Designing a minibinder against HutX

HutX is a cytosolic carrier protein that bacteria use in heme utilization.

Target sequence: MSDLQQKIKEQIQKDDKYTVAKLAQALNVKEIDILLNLPNEVATHANGDKFDEIIGELETWGEVLIVKNTPSFILEIRSKIGKGSYMRGYYNFSHEAPLSGHLKASDIDKIVFLSAKVVMGMISHSVMFLDKDGNDIFKVYVARDKNREFIPEQLEKFQALKKSFEK

Starting binder, 77 residues: SVDEFVDAMSDDELEQLLDILGLDDKEELKKFIRNPKNKEKTLKGLYKFVYEYVREYDPGTSFIDALDYAEDFVESQ

Predicted complex (target, then binder):
Amino acid sequence: MSDLQQKIKEQIQKDDKYTVAKLAQALNVKEIDILLNLPNEVATHANGDKFDEIIGELETWGEVLIVKNTPSFILEIRSKIGKGSYMRGYYNFSHEAPLSGHLKASDIDKIVFLSAKVVMGMISHSVMFLDKDGNDIFKVYVARDKNREFIPEQLEKFQALKKSFEK
Amino acid sequence: SVDEFVDAMSDDELEQLLDILGLDDKEELKKFIRNPKNKEKTLKGLYKFVYEYVREYDPGTSFIDALDYAEDFVESQ
């Protein structure tokens, strides 16, 4: 276990209501350093060259919640991820789904599968697509139904995919 | 329940929500939330709290999911 991994475990034992941001601040590291060193139960990760495999799995999940947060704009879209295609160095999302557009997939450095306690004690399950600087390009959340319960098939697929990248 | 909701919040979350609502401590917050006259103020306070806290401290949360959770809590009271 790395020194950072041990420090993270110690911080989590002291405060089980941590966030990635607070851990990074407490340990004086970048948030990406936290994300890559969380216990397997909380996070697993893949290199960006696994994007085609991972996005292909997400195509089978049905409607998900797709998120991009910026300081001035929080964008959240309920959409399936349709079968995309490559053109001119971009991965092009399907035009047949609400999420459309063009992703420079070569900019993806890490893909993180995160199962974490979040604000107000909620549980979140997400796939984070990160660039080489550790900034999110976009995120995909396991969706919830109208009763606020995770969609069971989607959660099962998320957990299987996350587990397949355990260290 | 109000107790479960408030007790699930971290000290940092409580500090920010208390500041937003102009309250002094956890027990005052519980009394405030339990009072049906404060229902709308509680909801607006939670919206502001989610917006400010999630953007700064919780990159692992969907804004929509957090707002929906807060709404469900308030409506269940």

The site combines a hydrophobic stretch of the target (V118, V119, M120 and M122) with strand residues such as I74, E76 and Y141, and with the basic side chains K17, K22, R78 and R148. All structures and binding effects here are computed estimates that experiments would have to confirm. Each design is built from, and compared with, the best so far, called the working design.

Q: Binder loop residue T61 rests against the target's V118 and V119, and its backbone hydrogen bonds to Y141. What does T61A do?

A: Predicted affinity increases, and this becomes the working design. A61 gives up V119 but keeps V118 and the backbone bond, while binder D68 gains a salt bridge to target R78. A smaller side chain may let the loop settle more comfortably.

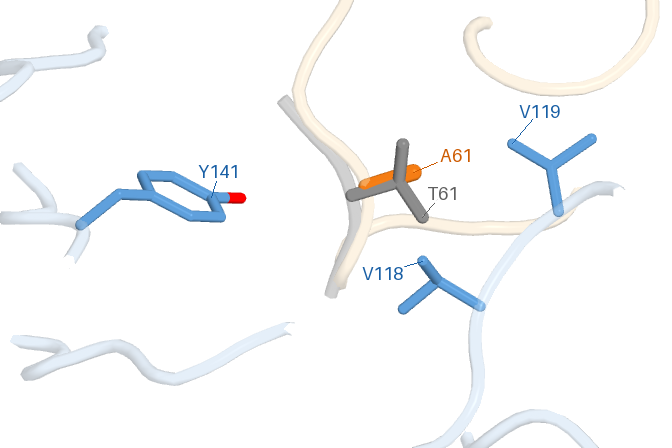
T61A beside target V118, V119 and Y141, with the old side chain gray, the new one orange and target residues blue. Each close-up shows one of several predicted models, with close polar atoms joined by dashes; some don't hold up in repeat predictions, and the text doesn't count them.

Q: The binder's A61 touches target V118 and bonds to Y141, while its helix residue Y69 lies against target M120 and M122. How does A61V/Y69I fare?

A: It is expected to be a much weaker binder and is dropped. No reliable bound arrangement emerges. Valine may crowd the loop and isoleucine may fall short of the methionines, but this pair cannot separate those effects.

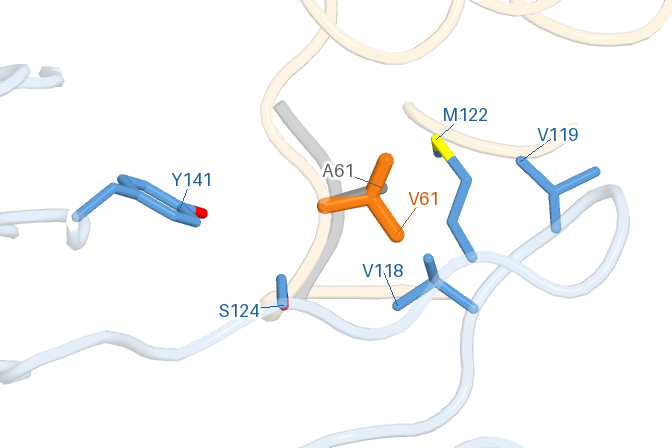
A61V near target V118, V119 and Y141.

Q: What about Y69I alone, replacing the binder's ring against target M120 and M122?

A: The calculation strongly disfavors it, again without a dependable complex. This edit could thus explain the previous result by itself, leaving A61V unresolved. Being hydrophobic is apparently not enough here, perhaps because a short, branched side chain lacks tyrosine's reach.

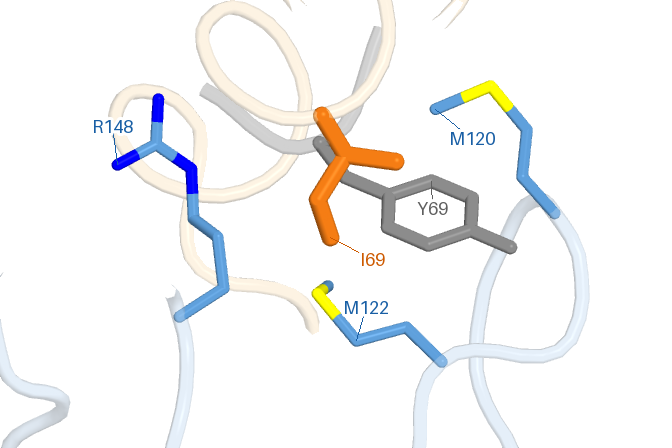
Y69I near target M120, M122 and R148.

Q: Binder M9, in a loop, touches target M120 and makes a backbone hydrogen bond to K17. What follows from M9Y?

A: Predicted affinity decreases sharply, so M9 stays. The binder's position becomes too uncertain to read contacts from. One possibility is that tyrosine's hydroxyl ends up in nonpolar surroundings without a partner.

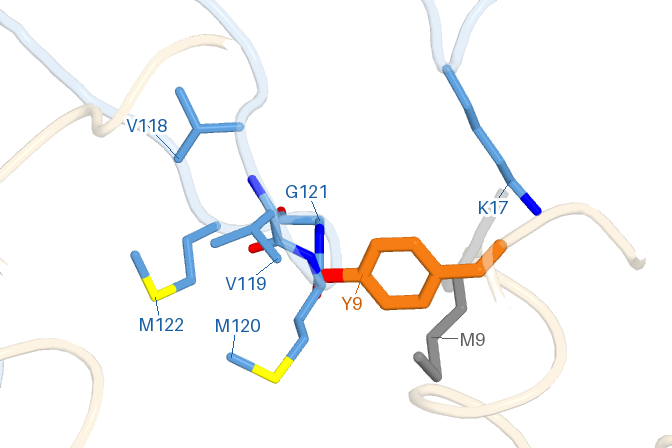
M9Y laid onto the earlier pose, near target K17 and M120.

Q: Binder D58 touches target T19 and V118 and hydrogen bonds to the V119 backbone, and binder Y69 covers M120 and M122. What is the effect of D58M/Y69R?

A: The pair is expected to hurt and is not kept. R69 still reaches both methionines and bonds to the M120 backbone. M58 keeps T19 and V118 but loses the hydrogen bond. Binder P59 gains a backbone bond to target N69, while binder Y53, Y57 and S62 lose contacts. Losing the polar anchor at 58 may shift the loop, though either edit could be responsible.

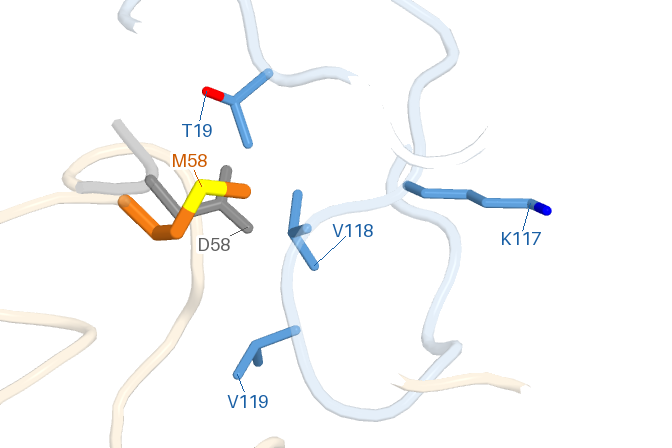
D58M near target T19, V118 and V119.

Q: Binder G60 has no side chain, and its backbone hydrogen bonds to target S124 and Y141. What happens with G60Q?

A: It is predicted to boost binding and joins the working design. Q60 lets go of S124 and keeps the Y141 bond, and its side chain nestles among target V20, L114 and M128. It probably fills space that glycine leaves empty.

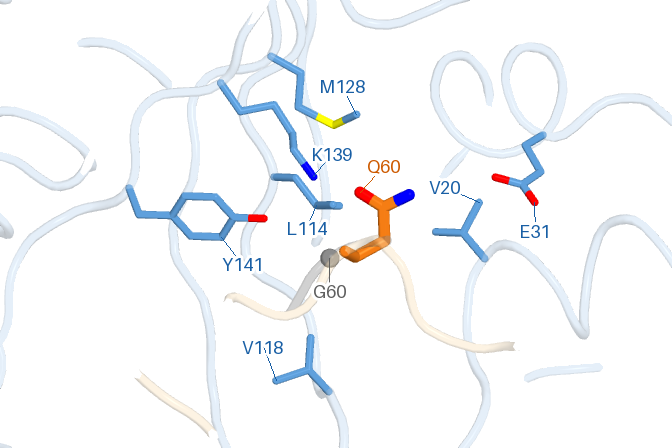
G60Q among target V20, L114, M128 and Y141.

Q: The backbone of binder Y57 bonds to target T19, and binder A66 only grazes target V119, M120 and M122. How does Y57I/A66D compare?

A: It is expected to hurt greatly and is discarded. The calculation finds no convincing placement for it. Aspartate would put a charge beside a hydrophobic patch, where shedding water is costly, but the loss of the Y57 ring may also matter.

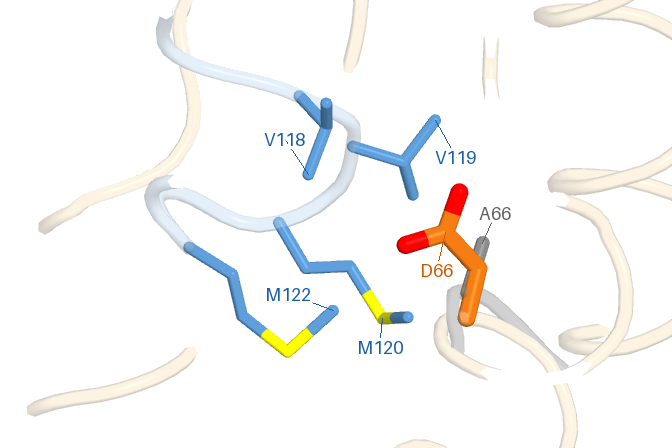
A66D near target V119, M120 and M122.

Q: Binder S62 hydrogen bonds to target E76 and sits against Y141, while binder Y69 meets M120 and M122. What does S62Y/Y69I do?

A: Predicted affinity decreases steeply, and neither edit is kept. There is no trustworthy complex to inspect. A ring at 62 may be too bulky, but Y69I is already strongly disfavored alone, so little can be concluded about S62Y.

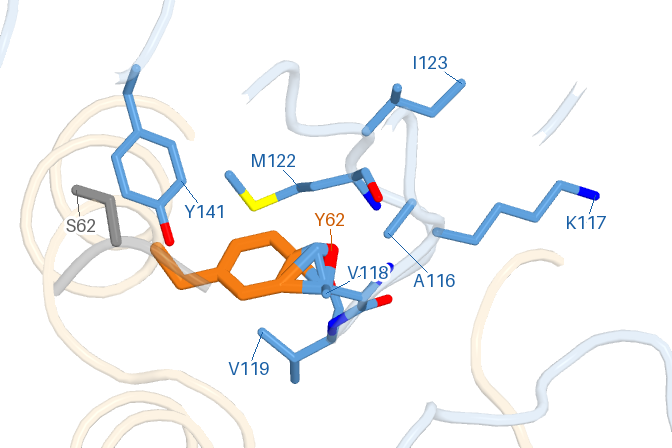
S62Y near target V118, M122 and Y141.

Q: How does S62K fare, changing the binder serine that bonds to target E76 and touches Y141?

A: It is expected to be a far weaker binder, so serine stays. K62 forms a salt bridge with E76 and touches target L65 and Y141, but binder D68 loses its bridge to target R78. The long lysine may disturb a spot suited to a small residue. A new charge pair does not guarantee a net gain.

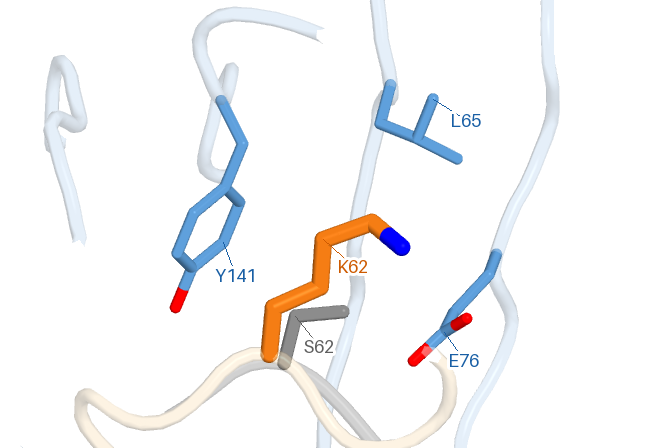
S62K near target L65, E76 and Y141.

Q: Binder E13 lies against target V119 and hydrogen bonds to the M120 backbone. Binder D58 touches T19 and V118 and bonds to the V119 backbone. What comes of E13Y/D58F?

A: The pair is predicted to diminish binding greatly and is set aside. No credible binding geometry results. Both edits swap a carboxylate that grips the target backbone for a large ring, so lost bonds or crowding at either position could be the cause.

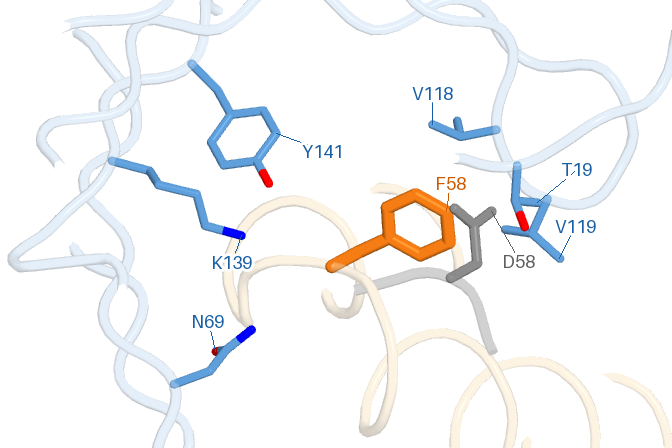
D58F laid onto the earlier pose, near target T19, V118 and V119.

Q: S1, at the binder's N-terminus, has no lasting contact with the target. What does S1G do?

A: Predicted affinity is about the same, and the working design keeps serine. G1 does not engage the target either, which probably explains the indifference.

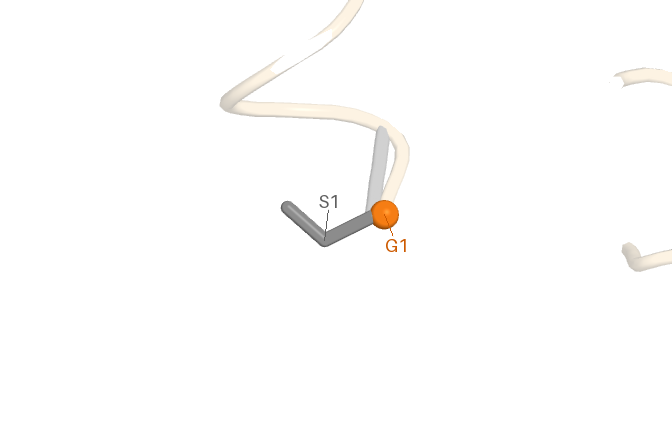
S1G, with no target residue close enough to be drawn.

Q: Binder D58 meets target T19, V118 and the V119 backbone, and the backbone of binder P59 bonds to target K139. What is the result of D58P/P59T?

A: The calculation disfavors it, and it is not carried forward. P58 now touches target N69 and makes backbone bonds to N69 and K139, while T59 bonds to target E31. Binder M9, Y57 and D65 gain contacts, but binder Q60 loses L114 and M128, and binder V54 loses V119. Moving the rigid proline seems to reshape the loop at the expense of useful packing.

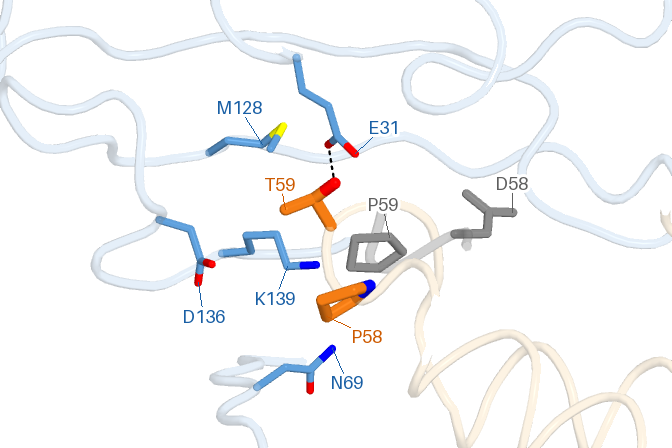
D58P/P59T with the old binder laid onto the new pose, near target E31, N69 and K139.

Q: Binder I64 leans on target E76 and hydrogen bonds to it through the backbone. How does I64E fare?

A: Predicted affinity decreases, so isoleucine remains. The backbone bond survives, but E64 sits close to the like charge of E76. Binder Q60 also loses target V20, and binder D68 its bridge to R78. Repulsion between the glutamates is the likely cause.

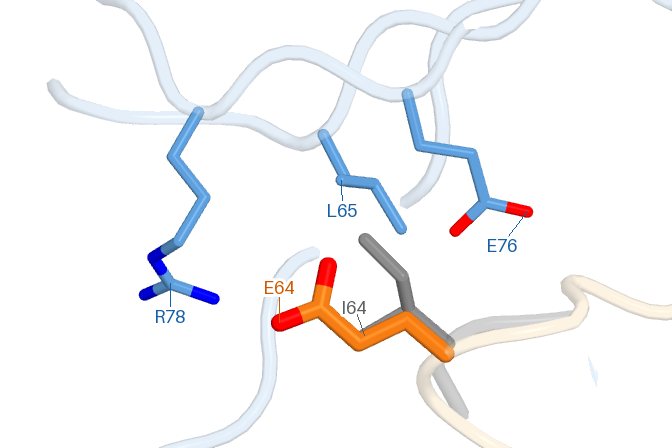
I64E near target L65, E76 and R78.

Q: Binder F63 rests on target I74, with a backbone hydrogen bond to E76. What happens with F63M?

A: Binding is expected to be essentially unchanged, and F63 is retained. M63 makes the same contacts, suggesting that a flexible nonpolar chain can stand in for the ring.

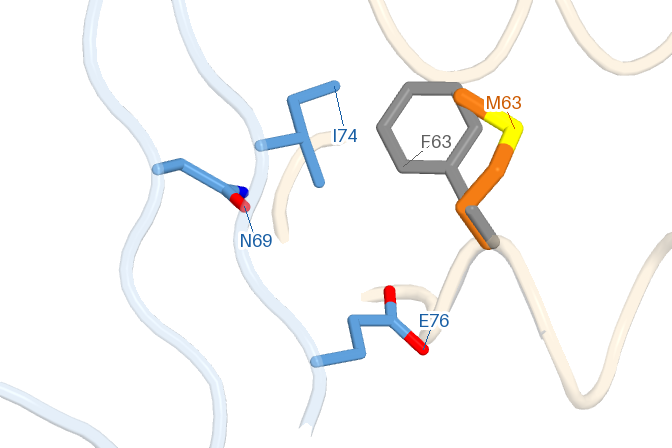
F63M near target N69, I74 and E76.

Q: Binder V50, in a helix, touches target M120. What does V50F do?

A: It is strongly disfavored by the calculation, and valine stays. The variant has no well-defined position on the target. The ring is probably too large for this spot, crowding M120 or the binder's own helices.

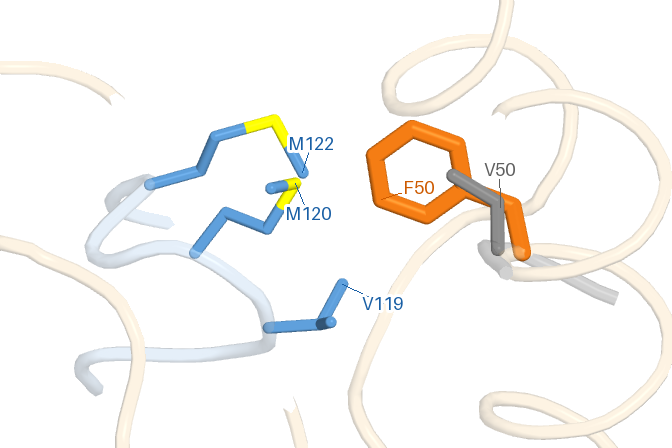
V50F near target V119, M120 and M122.

Q: Binder D58 contacts target T19, V118 and the V119 backbone, while binder F63 touches I74 and bonds to E76. How does D58F/F63Q compare?

A: It is expected to be a much weaker binder and is dropped. Its placement is unreliable. Both designs containing D58F fare this way, which casts suspicion on a ring at 58. However, that edit is never tested alone, and polar glutamine may suit I74 poorly.

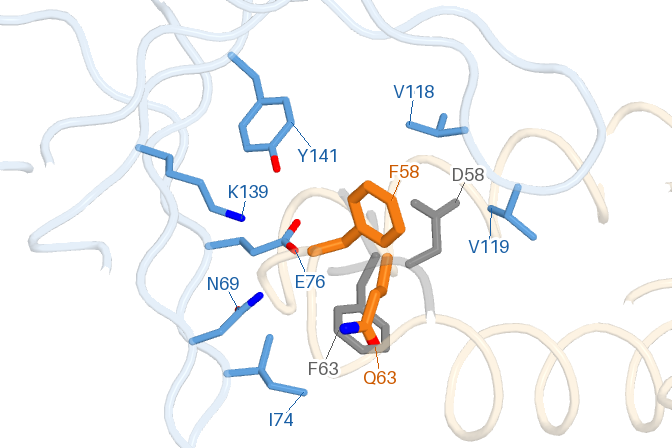
D58F/F63Q laid onto the earlier pose, near target I74, E76, V118 and V119.

Q: Binder M9 now contacts the target through a backbone bond to K17, and binder D58 touches T19 and V118 and bonds to the V119 backbone. What is the effect of M9F/D58S?

A: The pair is expected to help and enters the working design. F9 keeps the K17 bond and rests against target M120. S58 still touches T19 and bonds to the V118 backbone instead, while binder Q60 gains a hydrogen bond to target E31. Phenylalanine may supply packing without tyrosine's hydroxyl, and serine may offer a more compact anchor, but neither can be credited separately.

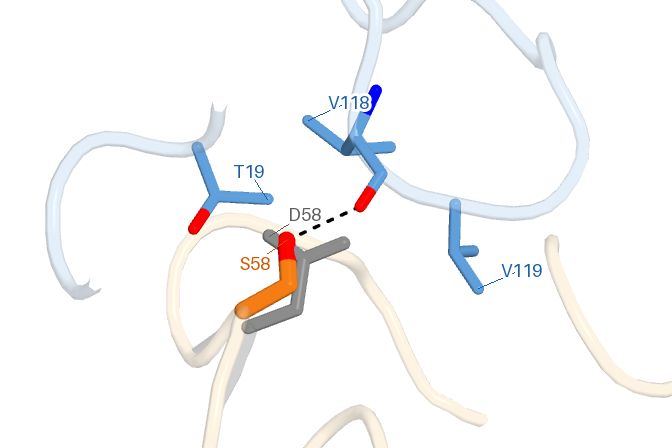
D58S near target T19, V118 and V119.

The best design overall carries M9F/D58S/G60Q/T61A. It is expected to be a far stronger binder than the start, and its interface is modelled with confidence.

Final sequence: SVDEFVDAFSDDELEQLLDILGLDDKEELKKFIRNPKNKEKTLKGLYKFVYEYVREYSPQASFIDALDYAEDFVESQ

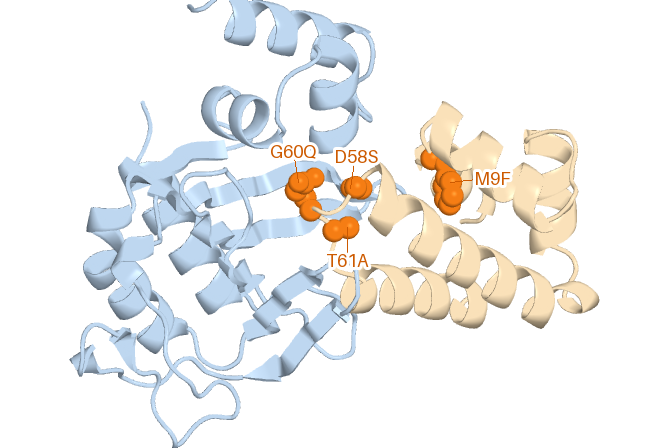
The whole final complex, with the target pale blue, the binder pale orange and side chains that differ from the start as orange spheres.

The predictions favor a binder that surrounds the target's V119, M120 and M122 with well-fitted, largely nonpolar side chains. These include the binder's compact V50, the long-reaching Y69, and F49, Y53 and F9. In the binder loop they favor a small hydrogen-bonding residue at 58, glutamine at 60 reaching target V20, L114, M128 and E31, alanine at 61 and serine at 62. Beside target I74 and E76, nonpolar residues suit binder positions 63 and 64, with phenylalanine and methionine about equal at 63.

The favored model also keeps binder E13 bonded to the target's M120 backbone, and pairs binder D12 with target K22 and binder D68 with target R78 and R148. The predictions argue against tyrosine at binder position 9, phenylalanine at 50, lysine at 62, a negative charge at 64 and isoleucine at 69. Bulk at 58, a shifted loop proline and a charge at 66 also look risky, though that evidence comes only from combined edits.